Designing a minibinder against a DUF4136 domain-containing protein

The target is a DUF4136 domain-containing protein from Rhodospirillales: MFKRLVSFGAAAIAALTSACEDGPATIPGGWRSAAVWSTMVHASAQGPLWLDVHGQPFGGDGDFKDKVAAAMTNQLVGRQLAFTARRDQADKPEFRVVLAFNAPANADPRDLCAGQIATAAQAGDKVTAVAAFCDKSGLLSSVQGWVAKVEGVDDPRFRRLLGQLTRDLFGSP

The starting binder is: QTIRDLFDAGLSFSEVLEIYEKEKREEFNKLYGIDPDSPEYDRRFEKFINQYMDEIIRAYDEARAQ

In silico complex, binder last:
Amino acid sequence: MFKRLVSFGAAAIAALTSACEDGPATIPGGWRSAAVWSTMVHASAQGPLWLDVHGQPFGGDGDFKDKVAAAMTNQLVGRQLAFTARRDQADKPEFRVVLAFNAPANADPRDLCAGQIATAAQAGDKVTAVAAFCDKSGLLSSVQGWVAKVEGVDDPRFRRLLGQLTRDLFGSP
Amino acid sequence: QTIRDLFDAGLSFSEVLEIYEKEKREEFNKLYGIDPDSPEYDRRFEKFINQYMDEIIRAYDEARAQ
């Protein structure tokens, strides 16, 4: 009886793991400033926050970065936060989110803030992302995530990944 | 004006914030004595530190304007 309950639980866990493998799914980084929300509010008080996008998961579309910034805009509860992919349109460009698609598995979000950003070829149909909220080279928060079996930036599951990354970067008020 | 002096010395927002969070965490721990491993510690500290954020932001904006 007890062994069959453990086996049933293992089968249920395996099914859930399979669904989670396709995502979208996110894992917040281990370190986060206690003042992330207030810092984000300050950084975007008079205009959008700079989104510094790296990687080309869908084949080098010329407007990909602008579409990602648009998809991440207004994804928070409790504040309307806009993003721009254009540094010269940002309110305070010393603050930015660095977003790297298909970064190496060992990517460190501190390296993203330092401008040391690498991307790799996509393995199969899984798009990975790492995002870091930065003040210049200083890390304020980070998140990683993934989604598989998406066709492009307009795919609803890819857009859901972007929303989850945004909410996990900043938390709530 | 200790916060402003740090910005005038050339420290970034995140550098000043790191110093300030460390000092305020020590103060918070003395005032409340909450177990750092308790599930409410981080949320309670976030509330505590955020009551000082307007001062930090004002000092940053003033230093930045010069």

All structures and changes in binding described here are computed predictions, unconfirmed by measurement.

The starting binder is the first template, the design to beat. Its Tyr60 packs against target His42 and Phe95 and hydrogen-bonds to Glu94, while its Asp61 grazes target His42 and Lys92. Is it true that Y60M+D61E would leave predicted binding unaffected?

Prediction: No, binding would drop sharply. No reliable bound structure emerges, so the new contacts are unknown. Losing tyrosine's ring and hydroxyl is a plausible cause, though D61E may contribute.

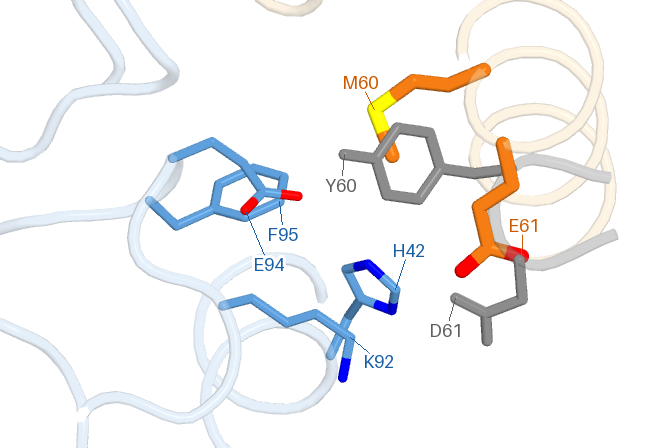
Y60M+D61E near target His42, Lys92, Glu94 and Phe95, with old side chains gray, new ones orange and target residues blue. These views use one predicted model apiece and draw its polar contacts as dashes; the text goes by what most predictions agree on, which may be fewer bonds.

Binder Ile57 rests against target His42, which binder Asp61 also brushes. Claim: the I57L+D61Q design is a better predicted binder than the template. Agree or disagree?

Prediction: Disagree; it binds far worse. Again the binder cannot be placed with confidence. The altered branching beside His42, the lost negative charge near target Lys92, or both could be responsible.

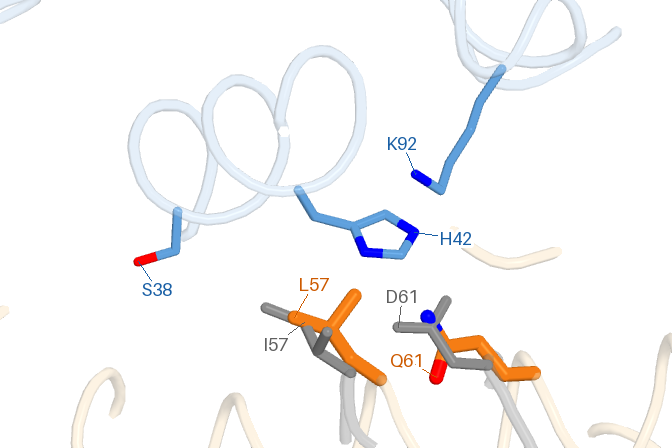
I57L+D61Q beside target Ser38, His42 and Lys92.

Binder Leu17 lies against target Ala35, and binder Ile57 against His42; the binder's Lys47 and Tyr52 make no lasting contact. If L17V+K47A+Y52S+I57N were the only difference from the template, would modelled binding remain the same?

Prediction: No, it would increase, and this design becomes the template. Val17 still meets Ala35, while Asn57 both packs against His42 and hydrogen-bonds to it. The binder shifts: its Ser14 reaches target Leu140, its Glu18 bonds to target Ser33, and its Glu21 loses hydrogen bonds to Ser33 and the target's Ala34 backbone. An amide plausibly suits histidine's polar ring, but no single substitution can take the credit.

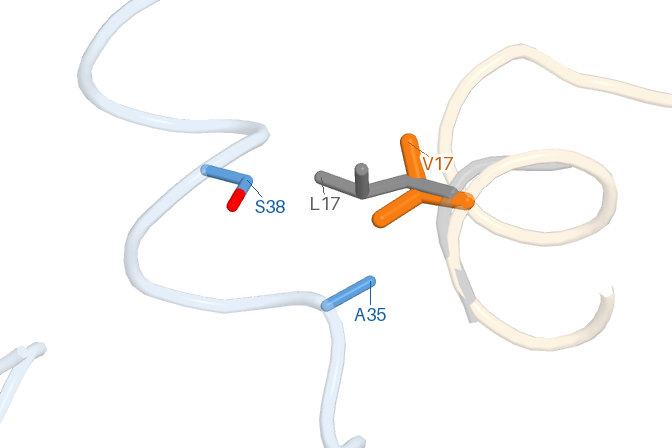
L17V near target Ala35 and Ser38, with the old binder overlaid on the new pose.

Binder Glu21 now only skims target Ala34 and Ser38. Which better describes the E21M design: a stronger predicted binder than the template, or a weaker one?

Prediction: A stronger binder, so E21M is carried forward. Met21 skims the same residues, so contacts do not explain the gain. Perhaps it helps to remove a charge that no longer has a partner at the interface.

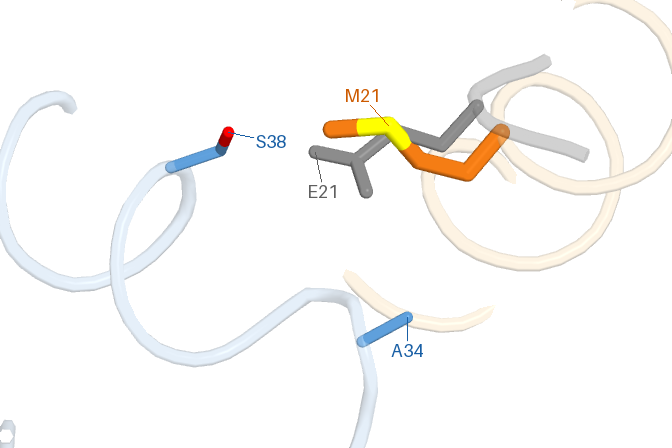
E21M beside target Ala34 and Ser38.

Binder Phe13 nestles against target Thr39, His42 and Phe95, its backbone hydrogen-bonding to Asp135. Binder Tyr60 shares His42 and Phe95 and bonds to target Glu94. Is F13H+Y60F expected to give the target a stronger partner than the template?

Prediction: No, a much weaker one, with no trustworthy bound arrangement. Histidine makes position 13 more polar, and phenylalanine lacks the hydroxyl that reaches Glu94. Either could undermine this aromatic cluster.

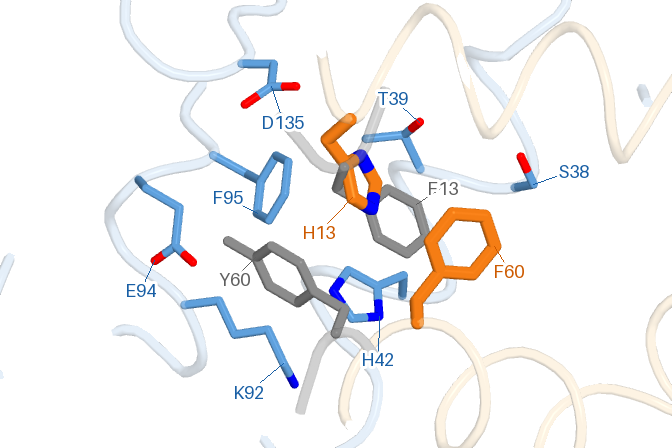
F13H+Y60F among target Thr39, His42, Glu94, Phe95 and Asp135.

Binder Asn57 and Tyr60 both lean on target His42, with the tyrosine also engaging Phe95 and Glu94. Is it true that N57M+Y60E would leave computed binding unaffected?

Prediction: No, binding would fall steeply. Met57 touches His42 without a hydrogen bond. Glu60 bonds to His42 but gives up the aromatic packing and sits close to the negative Glu94. Repulsion and lost packing probably both hurt.

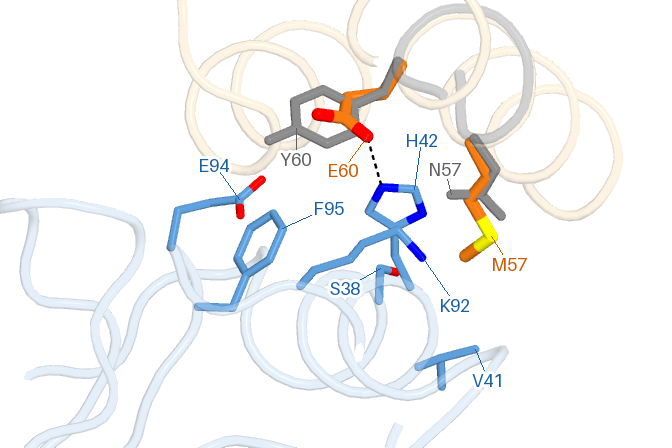
N57M+Y60E near target His42, Lys92, Glu94 and Phe95.

Binder Met21 lightly touches target Ala34 and Ser38, and binder Ile49 has no stable contact in this template. Claim: M21H+I49F makes a better predicted binder. Agree or disagree?

Prediction: Agree, it binds better, and both substitutions join the template. His21 settles against Ala34, while Phe49 just reaches Ser38. A flat ring may cover the small alanine more effectively, although the two effects cannot be separated.

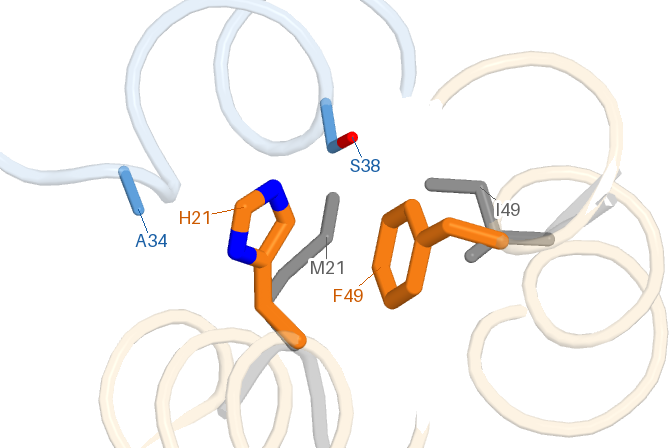
M21H+I49F beside target Ala34 and Ser38.

Binder Glu18 hydrogen-bonds to target Ser33, and binder Asp61 now forms a salt bridge with target Lys92. If E18D+D61E were the only difference from the template, would predicted binding remain the same?

Prediction: No, it would decrease greatly. The contacts offer little explanation: Asp18 keeps Ser33 and adds a bond to the target's Ala35 backbone, and Glu61 keeps the salt bridge. However, Glu61 also presses on target His42 while binder Asn57 stops packing there, so the longer side chain may disturb its neighbor.

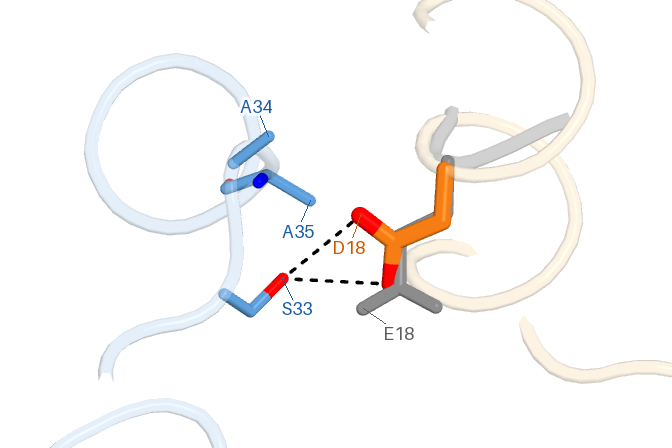
E18D near target Ser33, Ala34 and Ala35.

Binder Glu46 has no persistent partner on the target. Which better describes the E46Q design: a stronger modelled binder than the template, or a weaker one?

Prediction: Neither; it binds about equally, and the template stays. Gln46 only grazes target Pro173, suggesting that this charge matters little.

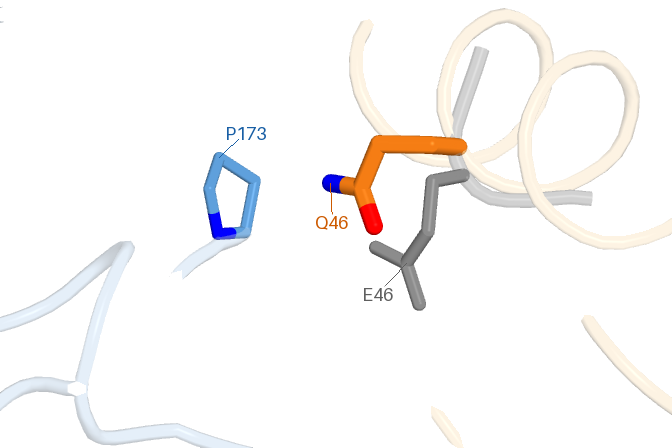
E46Q beside target Pro173.

Glu23, Glu26 and Lys30, on the binder's second helix, make no sustained contact with the target. Is E23A+E26K+K30R expected to give the target a stronger partner?

Prediction: No, a roughly equivalent one, so the template is unchanged. The new side chains also stay off the target, which probably explains the tolerance. Binder Tyr60 picks up packing against target Lys92 without evident benefit.

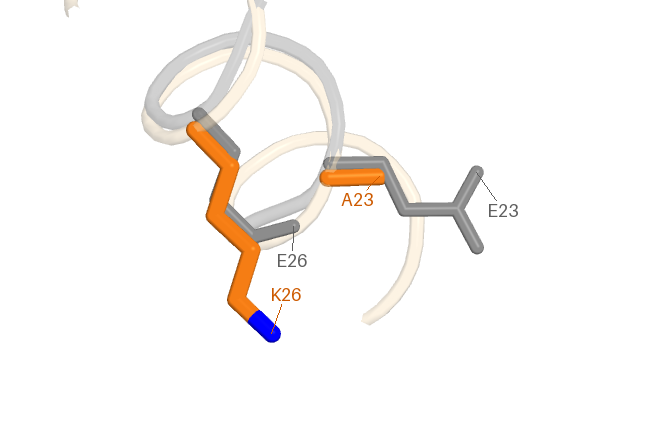
E23A+E26K, with no target residue near enough to draw.

Binder Phe13 sits against target Thr39, His42 and Phe95. Binder Ser14 touches target Leu140 and grips Asp135 through both backbone and side chain, while binder Asp61 pairs with target Lys92. Is it true that F13Y+S14A+D61W would leave predicted binding unaffected?

Prediction: No, binding would drop a long way. Tyr13 preserves the ring's packing, but Ala14 loses the side-chain bond to Asp135, and Trp61 only brushes target Gln46 and Lys92. Binder Asn57 and Arg64 also stop packing against His42 and Lys92, respectively. The missing hydrogen bond and salt bridge are likely contributors.

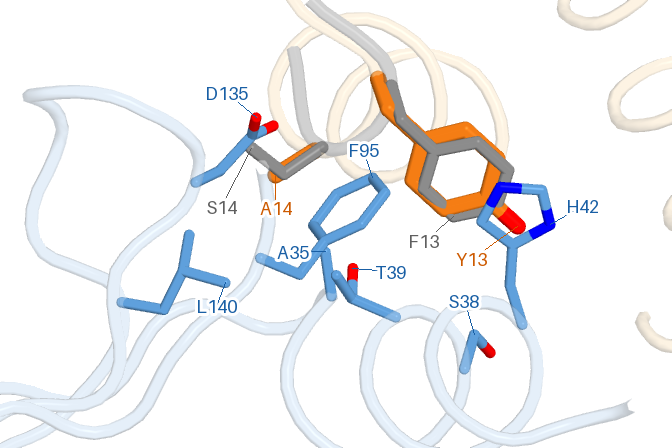
F13Y+S14A among target Thr39, His42, Phe95, Asp135 and Leu140.

In the template, Phe13 covers target Thr39, His42 and Phe95; binder Phe49 skims target Ser38, and binder Asn57 bonds to His42. Claim: F13M+F49H+N57T makes a better predicted binder. Agree or disagree?

Prediction: Disagree; it binds much worse. Met13 loses Thr39, Thr57 scarcely reaches His42, and His49 still skims Ser38. The salt bridge from binder Asp61 to target Lys92 also disappears. Together, the substitutions seem to loosen the fit around His42.

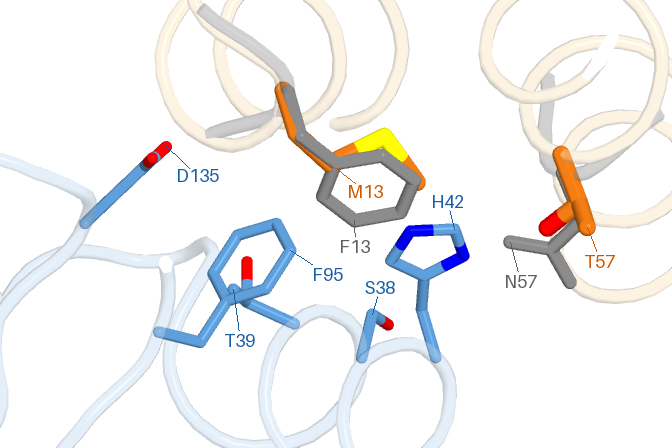
F13M+N57T near target Thr39, His42 and Phe95.

Binder Glu18 hydrogen-bonds to target Ser33, while binder Glu46 remains unengaged. If E18V+E46Q were the only difference from the template, would computed binding remain the same?

Prediction: Yes, it would stay about the same, and neither substitution is kept. Val18 merely brushes target Ser33 and Ala35, as Gln46 does target Pro173. Since E46Q alone is also neutral, the Ser33 hydrogen bond looks dispensable.

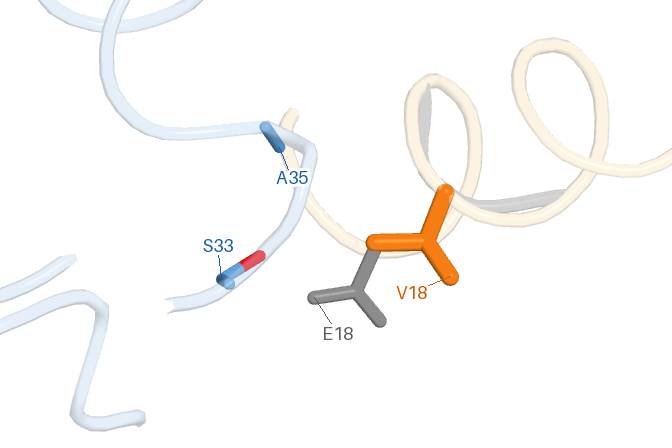
E18V beside target Ser33 and Ala35.

Binder Asp61 pairs with target Lys92. Binder Arg64 lies against Lys92 and target Glu94, forming a salt bridge with the latter. Which better describes the D61E+R64Y design: a stronger predicted binder than the template, or a weaker one?

Prediction: A far weaker one. Both salt bridges vanish, leaving Glu61 grazing target His42 and Lys92, and Tyr64 grazing target Lys136. Binder Asn57 and Tyr60 lose their packing on target His42 and Phe95, respectively. The charge pairs may help seat this end of the third helix.

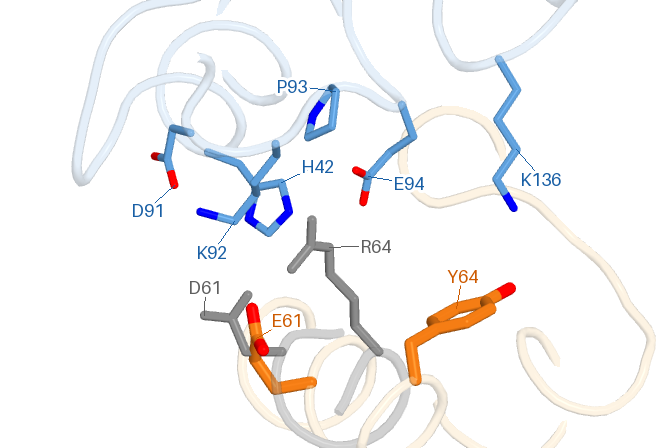
D61E+R64Y near target His42, Lys92, Glu94 and Lys136.

The binder's Ile3 in the first helix, Asp37 in a loop and Asp54 in the third helix all lack stable target contacts. Is I3P+D37K+D54P expected to give the target a stronger partner than the template?

Prediction: Yes, a stronger partner, which becomes the template. None of the new residues engages the target. Binder Tyr60 gains packing against target Lys92, but that also happens in an earlier neutral design, so contacts do not explain the result. Altered backbone shape or overall charge might.

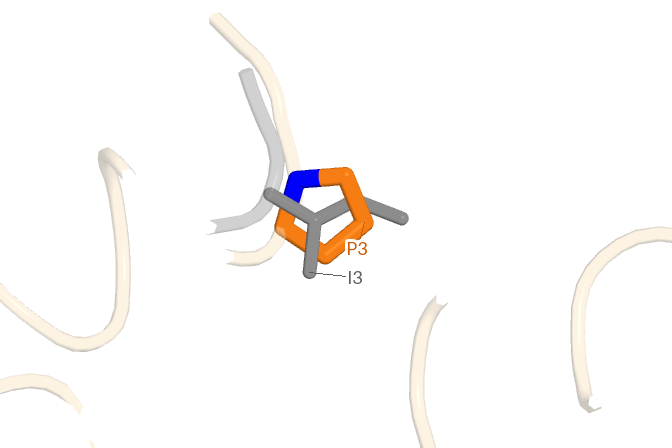
I3P, with no target residue close enough to show.

Binder Phe13 packs against target Thr39, His42 and Phe95, and binder Val17 against Ala35. Binder Asn57 bonds to His42, while binder Arg64 touches target Lys92 and pairs with Glu94. Is it true that F13Y+V17F+N57S+R64Q would leave modelled binding unaffected?

Prediction: No, binding would drop heavily. Tyr13 adds a hydrogen bond to target Ser38, and Phe17 spreads over target Ala34, Ala35 and Ser38, but Ser57 and Gln64 hardly reach His42 and Glu94. Binder Ser14, Met53 and Tyr60 also lose some packing. The added contacts apparently cannot offset these losses.

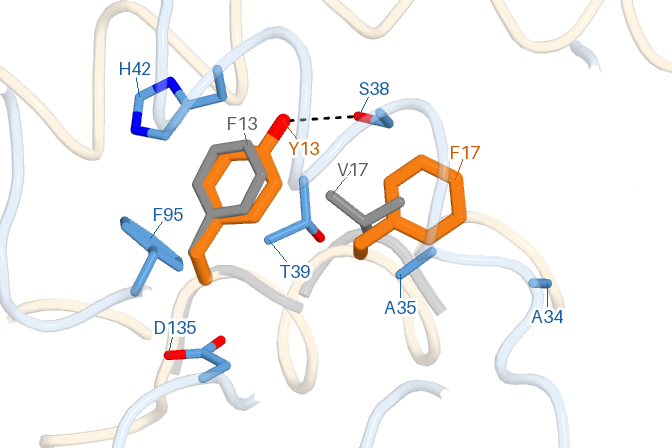
F13Y+V17F among target Ala34, Ala35, Ser38, Thr39, His42 and Phe95.

The best design overall carries I3P+L17V+E21H+D37K+K47A+I49F+Y52S+D54P+I57N. It has a confidently modelled interface and is predicted to bind far better than the starting binder. Its sequence is: QTPRDLFDAGLSFSEVVEIYHKEKREEFNKLYGIDPKSPEYDRRFEAFFNQSMPEINRAYDEARAQ

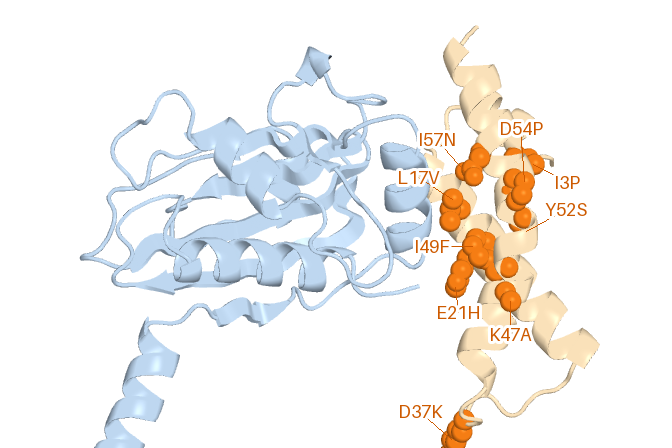
The final complex, with the target pale blue, the binder pale orange and side chains that differ from the start as orange spheres.

The predictions favor a binder built around target His42 and Phe95, with phenylalanine at binder position 13, tyrosine at 60 and a hydrogen-bonding asparagine at 57. Polar contacts flank this cluster: binder Ser12 and Ser14 hold target Asp135, and binder Asp61 and Arg64 complement the charges of target Lys92 and Glu94. Binder Val17, His21 and Met53 cover the small target residues Ala35, Ala34 and Ser38, and in the shifted pose position 21 does better without glutamate. Binder positions 23, 26, 30 and 46 tolerate the substitutions tried, and 18 accepts valine.

The predictions disfavor replacing the binder's rings at 13 and 60, placing an acid next to target Glu94, or giving up the polar contacts of binder residues 14, 57 and 64. Every design that replaces binder Asp61, even with glutamate, is predicted to bind far worse. All these losses come from combined substitutions, so they identify a sensitive region more firmly than any single culprit.